A binder for this site on the protein phosphatase 2C-like protein from Micromonosporaceae faced a mixed chemical problem. The surface combined strands, whose backbone offered hydrogen bonds, with scattered hydrophobic side chains and many arginines, all of which had to be accommodated by one small fold. The outcomes and structures described here came from computational prediction and were not measured.

The target sequence was: MRVRIASESGRPDGRNEDWGGASGGVAVVLDGLTEGPATGCRHGTPWYVRQLGDRLLRLGADREAPLTEVLAGAISEVAGLHASTCDLAHPGSPCSTVTIVRDRSDATVDYLVLSDSSVVLDVADGEPVVVTDRSVENFHPDMQAGAARRAVGLTDLIDAQQKIRNRPDGYWVAQVDPRAADHATTGTLPGVRGAALLSDGVSLLVTTFHAVTWPSLLAIGYAQGPAELIRRTRELEDTDPRCERWPRYKHRDDATAAIVKLAPPDPDR

The starting minibinder, of 71 residues, was: SISEEMLEYYKKQFEEYEKKLKEKYGDRDELTDEEMEEFYEEFRKDHPNFAINLYNNGKEYEPDLDKLPEQ

Predicted structure:
Amino acid sequence: MRVRIASESGRPDGRNEDWGGASGGVAVVLDGLTEGPATGCRHGTPWYVRQLGDRLLRLGADREAPLTEVLAGAISEVAGLHASTCDLAHPGSPCSTVTIVRDRSDATVDYLVLSDSSVVLDVADGEPVVVTDRSVENFHPDMQAGAARRAVGLTDLIDAQQKIRNRPDGYWVAQVDPRAADHATTGTLPGVRGAALLSDGVSLLVTTFHAVTWPSLLAIGYAQGPAELIRRTRELEDTDPRCERWPRYKHRDDATAAIVKLAPPDPDR
Amino acid sequence: SISEEMLEYYKKQFEEYEKKLKEKYGDRDELTDEEMEEFYEEFRKDHPNFAINLYNNGKEYEPDLDKLPEQ
């Protein structure tokens, strides 16, 4: 497995709540959720995604461990790191989406997605398999539309979203409760040539801007790298700095992409 | 193809990563992006195939995660 990673803050101050990493035949992209005015945590979201990412890479290197158990273990370990210094029951406690791809050899991969980051699997036969959970978009649709058009305060939307986070009638992210891992979309897929792991700051090229297709996104990623995907994203964001053509919460989002290539199957091994 | 030998190698690399991070920065939880980037660059010199994200520094890193480092 070969991995190329790029990550870029959307903020002028360089604060980045996304994270990307790869090791041990594992690739991970995390998208830390926007903080409200209070979090109950002295560390913050950039720290959280770094701690979670490091543990996902370490625990995920054991290919006999199911990715749901890897994620549950990583969530539990990070919760243990700050339980004595932070209010883990605070609804604003740092949290993240999760994407994982793990090489199982012979063009076979394990994958996991929790929430609205995306795994795009380049399969040998047919269209790319796109794995994402966009159920967060089903909650408070008028507030989401209002916030995207600047008619509703983004803080009010964040407060509303925090009340239904990690609940049976809500949406699921990595935070403090390891049981969130049971709500991930996960599986094993043969015949995979490569993959893209994307924060929503890059998948918006397809889902919001309609600038490229999923096959074209993969082709650009393979030929020019993940940094080119981010450059194209920034180019389009910068044509619409007030979010009028494409309603969205901010001019620029944190943008992360991992581009994965797998070795073809060895028929004579 | 991920062998048992490769899994054991990466497990030991993570142990060394955590050890060296603690040796350089102690028990600090609040490392800057610049401090982490500097640490990653230093660690990669001696630990090939330990891939970490490239932030806004403009360099890409493309290790072969299926291969042990050559001697």

Each variant was compared with the template, the best design up to that point. Residues belong to the binder unless assigned to the target.

The first variant combined N49->K and L54->W, and its predicted effect was negative. Both positions lay in loops, where N49 had no lasting contact and L54 only grazed target I5 and S7. The variant could not be placed reliably, so the cause remained unclear.

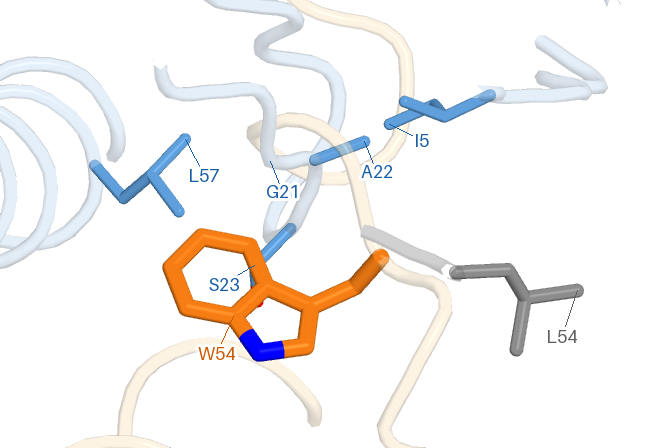
L54->W on the template's pose near target I5, A22 and S23, with the old side chain gray, the new one orange and target residues blue. Throughout, dashed lines are the polar contacts of just the one model drawn; the description keeps to bonds found in a majority of the models.

F14->Y, F50->H and I52->F together were predicted to be harmful. F14, in the first helix, had rested against target S23, L57 and R58, while loop residue F50 and strand residue I52 made marginal contacts. No dependable complex emerged to separate the three effects.

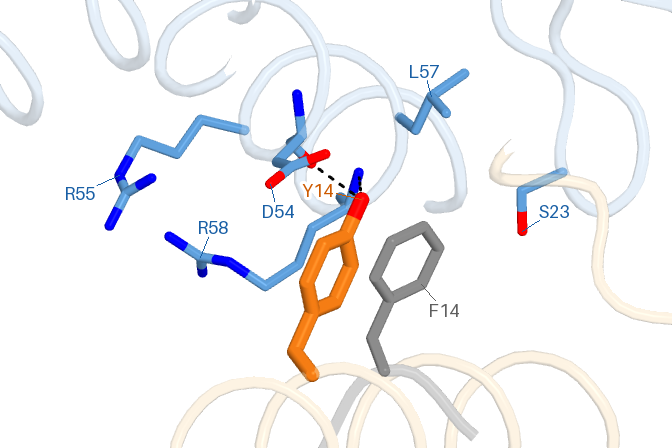
F14->Y beside target S23, D54, L57 and R58.

With F14->G and D66->R, the modelled interaction became weaker. Loop residue D66 had hydrogen-bonded to the backbone of target M1, close to the like charge of target D103. Arginine might have eased that repulsion, but glycine removed the ring at 14 and tends to destabilize helices. The binding geometry was uncertain.

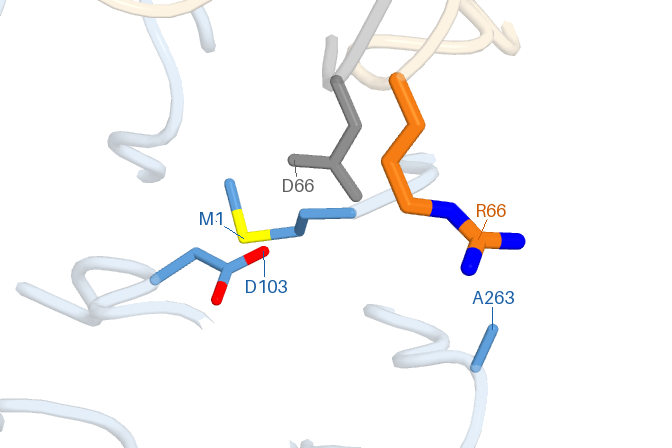
D66->R near target M1, D103 and A263.

The pair I2->R and N56->E came out behind in the prediction. I2, in the first helix, had bonded through its backbone to target S105, and loop residue N56 had no regular partner. Without a trustworthy pose, the contacts offered no explanation.

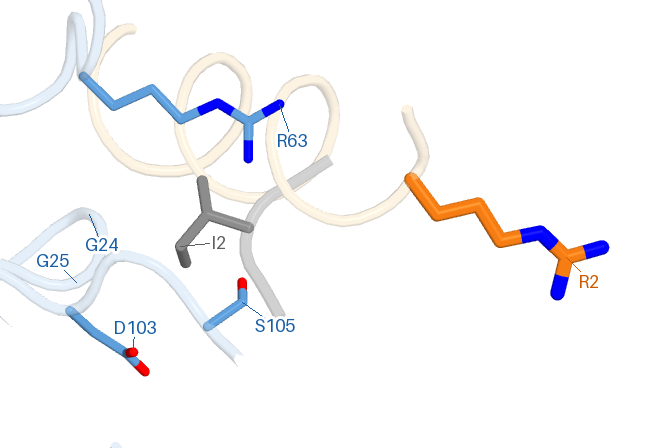
I2->R on the template's pose near target R63, D103 and S105.

A variant carrying L54->H and Y55->G was predicted to bind more tightly and became the template. Unlike the loosely placed leucine, H54 hydrogen-bonded to the backbone of target D18 and lay against target W19 and P46. G55 gave up the tyrosine's contact with target S7 for a glancing one, and N53 gained a bond to the backbone of target I5. Glycine's flexibility may have let this loop settle.

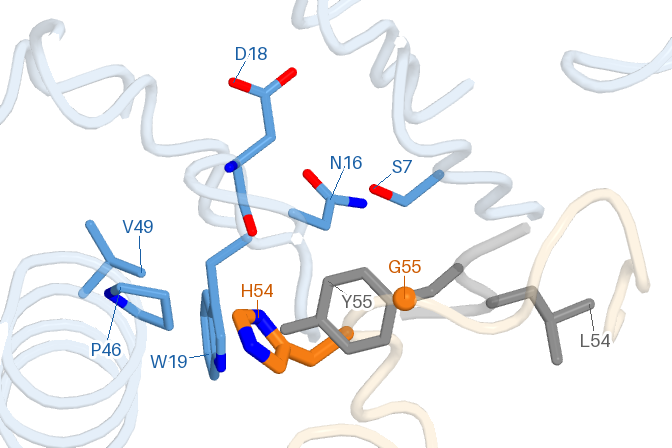
L54->H and Y55->G near target N16, D18, W19 and P46, with the old binder laid onto the new pose.

R28->D with G58->L was predicted to be harmless, though no improvement, and neither was kept. Loop position 28 lacked a stable contact with either charge. L58, also in a loop, leaned on target E8 and I230, where glycine had scarcely reached the surface, but this brought no net benefit.

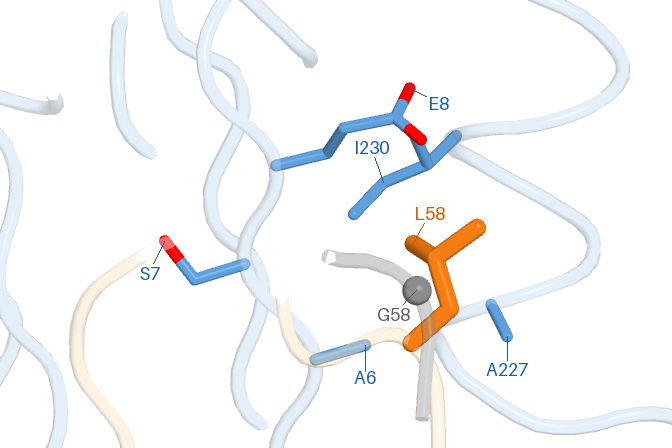
G58->L beside target E8, A227 and I230.

For N56->P and P63->A, the predicted effect was positive, and both were carried forward. The previously idle position 56 now met target G14 and formed a backbone hydrogen bond with target S9. In the second strand, A63 paired with the backbone of target V3, which P63 had only brushed. Proline has no amide hydrogen, so its removal plausibly completed the strand pairing, while its rigidity may have suited the loop.

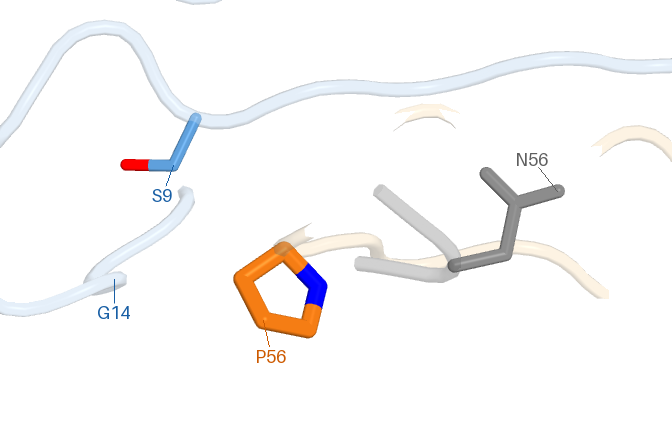
N56->P beside target S9 and G14, with the old binder laid onto the new pose.

I2->A and A51->W gave a design predicted to bind more weakly. Position 2 lost its contact with target R63. In the first strand, W51 touched target S23 but lacked alanine's backbone bond to target A22, and N53 lost its bond to target I5. The large indole probably displaced the strand.

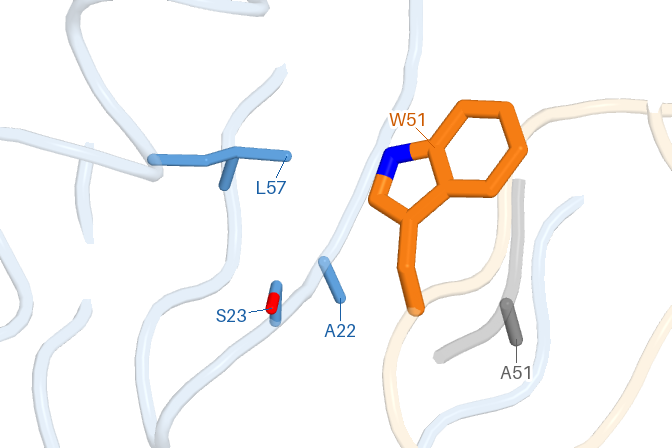
A51->W near target A22, S23 and L57, with the old binder laid onto the new pose.

I2->L together with L65->M was predicted to be helpful, and the template took both. L2 also lost touch with target R63. Loop residue M65 retained leucine's backbone bond to target M1 and its contacts with target M1, V3, A22, S23 and G25, and added target G24. Flexible methionine may have fitted this patch more closely, although it was not tested alone.

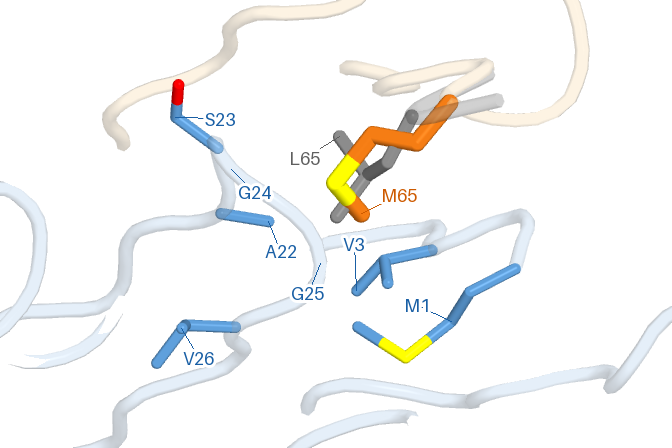
L65->M among target M1, V3, A22, S23, G24 and G25.

The combination of F50->K, A51->E and E60->D fell far behind in the prediction, and gave no credible pose. F50 had contacted target S23, and A51 had paired with target A22. E60, in the second strand, had bridged to target R4 and hydrogen-bonded to the backbone of target A227. Aspartate may have been too short for both, and the new charges at 50 and 51 may have been difficult to bury.

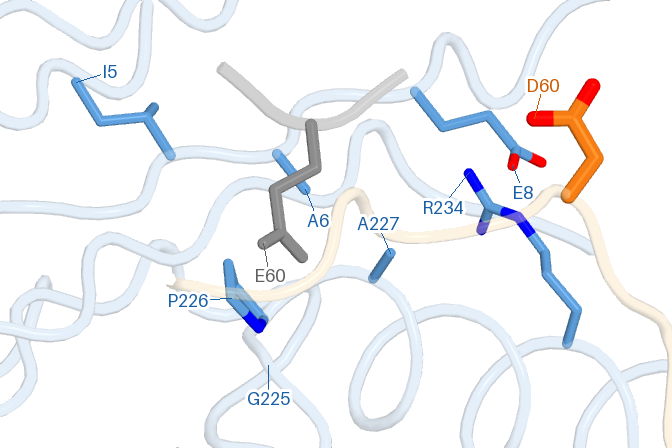
E60->D on the template's pose near target P226 and A227.

I52->L and A63->D were predicted to be very harmful. I52 had lain against target W19 and L57, while A63 had paired with target V3 and touched target A22. The complex was left undefined, but a carboxylate in that nonpolar setting, or the loss of strand-favoring isoleucine, could have been responsible.

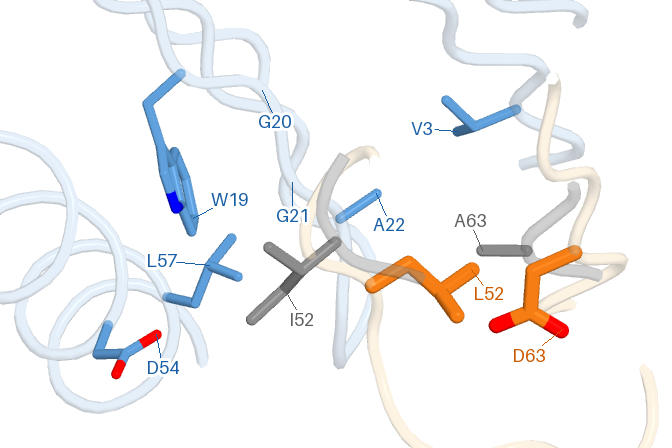
I52->L and A63->D near target V3, W19, A22 and L57.

The modelled interaction became much weaker with M36->F and E62->P. M36, in the second helix, had rested on target R50, and E62, in the second strand, had formed a salt bridge with target R2 and touched target R4. No reliable pose was obtained, though proline could well have distorted the strand.

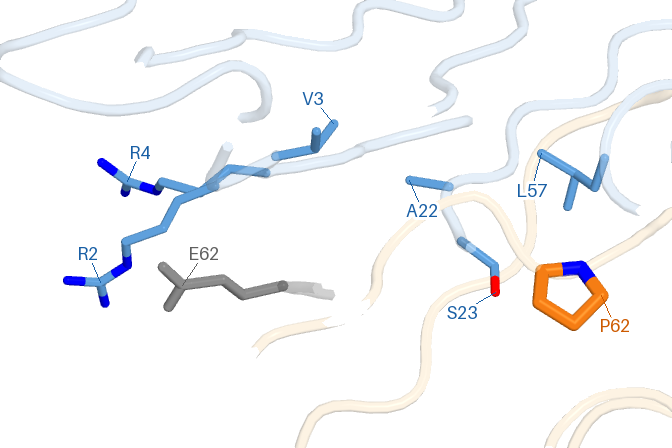
E62->P on the template's pose near target R2, V3 and R4.

F14->H with H54->N came out ahead in the prediction and was adopted. H14 hydrogen-bonded to target R58 and stayed against it, but lost phenylalanine's contacts with target S23 and L57. N54 kept only a backbone bond to target N16, shedding histidine's contacts with target D18, W19, P46 and R50. The contacts did not readily explain the gain.

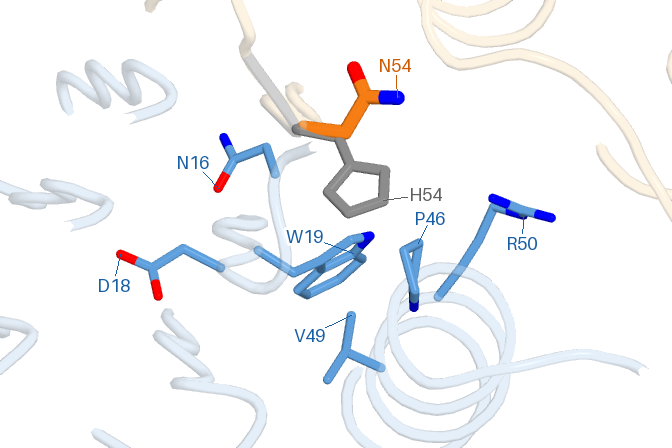
H54->N near target N16, D18, W19, P46 and R50.

The predicted effect of R28->D, A51->I and G58->L was negative. Position 28 remained unengaged. I51 kept the backbone bond to target A22 and added contacts with target V3, I5 and A22, while L58 touched target I5 and still bonded to target S7. However, N53 lost contact with target I5, and E60 with target R4, suggesting crowding between the strands.

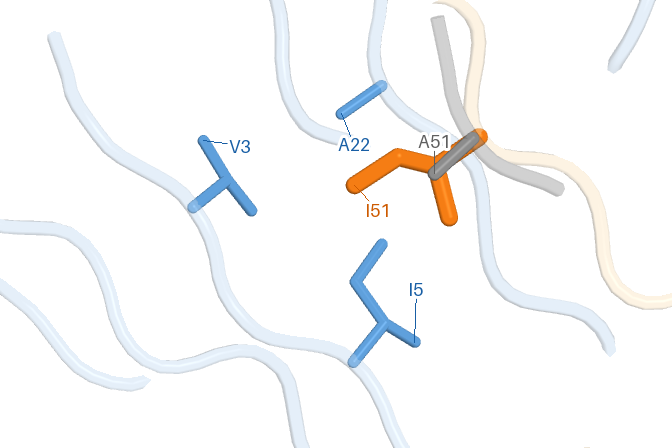
A51->I beside target V3, I5 and A22.

A51->I and G58->L, with R28 unchanged, were predicted to bind more weakly than the template. I51 made the same contacts as before, and L58 met target E8 without glycine's bond to target S7. N53 again separated from target I5, and A63 left target A22. The charge reversal at 28 was therefore unnecessary for the decline, and the bulk of I51 was a plausible cause.

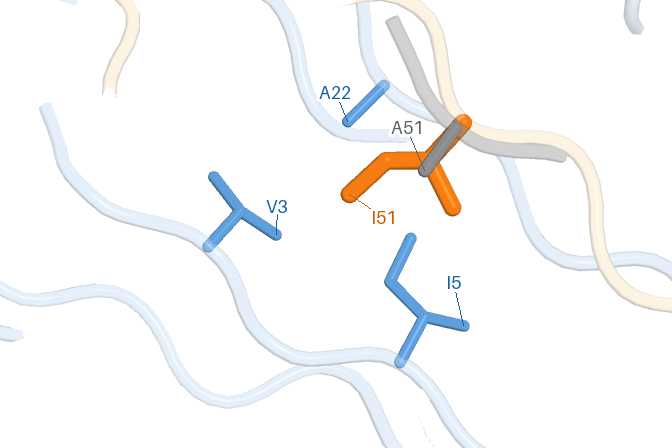
A51->I against target V3, I5 and A22.

Y10->L, E30->Y and P56->N had a strongly negative predicted effect. In the first helix, L10 preserved the contact with target G24. Loop residue Y30 merely skimmed target H43, to which glutamate had hydrogen-bonded, and N56 touched target G14 without proline's backbone bond to target S9. Greater loop mobility may have contributed, but no mutation was isolated.

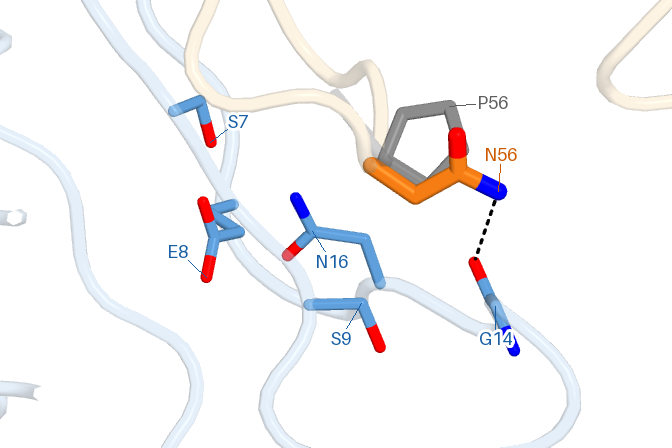
P56->N near target S9, G14 and N16.

With E30->D, N53->A and G58->L, the modelled interaction grew stronger, giving a new template. D30 released target H43. In the first strand, A53 lost asparagine's bond to target I5 and its contact with target S7, but still touched target I5 and A6 and paired with target G20. L58 exchanged glycine's bond to target S7 for contacts with target E8, A227 and I230, while G55 replaced P56 in bonding to target S9. Since earlier L58 variants had not improved, the smaller residue at 53 may have allowed a better fit.

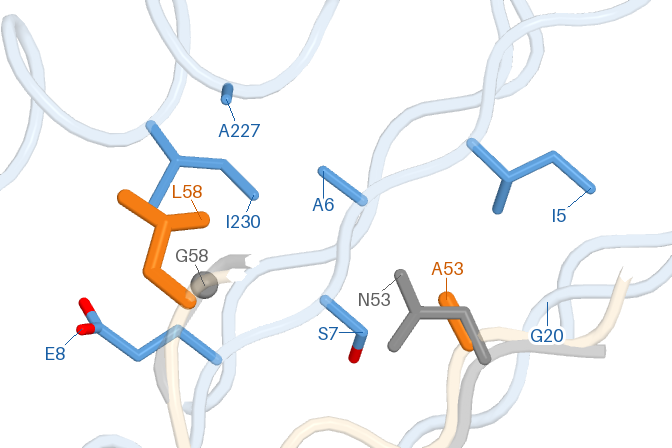
N53->A and G58->L near target I5, A6, E8, G20, A227 and I230.

H14->Y and E62->S left the prediction essentially unchanged and were not retained. Y14 extended the contact with target R58 to target D54, whereas S62 lost the salt bridge to target R2. Either both mutations mattered little or their effects cancelled.

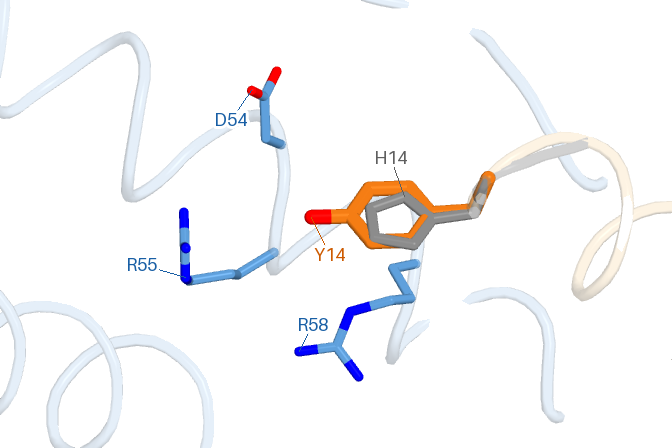
H14->Y beside target D54, R55 and R58.

The best design was thus the template formed by E30->D, N53->A and G58->L. It came out far ahead of the start in the prediction, with a confidently modelled interface.

Its sequence was: SLSEEMLEYYKKQHEEYEKKLKEKYGDRDDLTDEEMEEFYEEFRKDHPNFAIANGPNLKEYEADMDKLPEQ

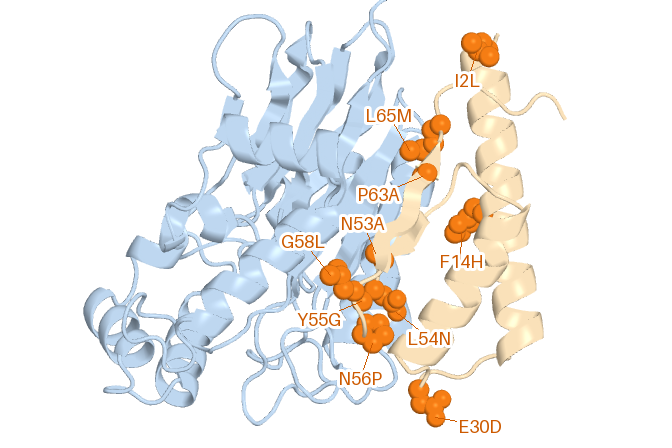
The final complex, with the target pale blue, the binder pale orange and side chains differing from the start as orange spheres.

Overall, the predictions favored backbone pairing through small residues: A51, A53 and A63 bonded to target A22, G20 and V3, while Y61 and M65 extended the pairing to target I5 and M1. They favored a compact polar residue at 54, glycine at 55 and proline at 56 near target S9 and N16. Hydrophobic side chains suited position 52 against target W19, 65 against target V3 and A22, and, in the right context, 58 against target I230. Acidic residues at 60, 62, 64 and 66 complemented target R4 and R2, although the charge at 62 appeared dispensable. The first helix met target D54 and R58 with polar rings at 17 and 14. The predictions argued against bulk or charge at 51, charge at 63, proline within the second strand and a shorter acid at 60, with the caveat that each was tested only alongside other mutations.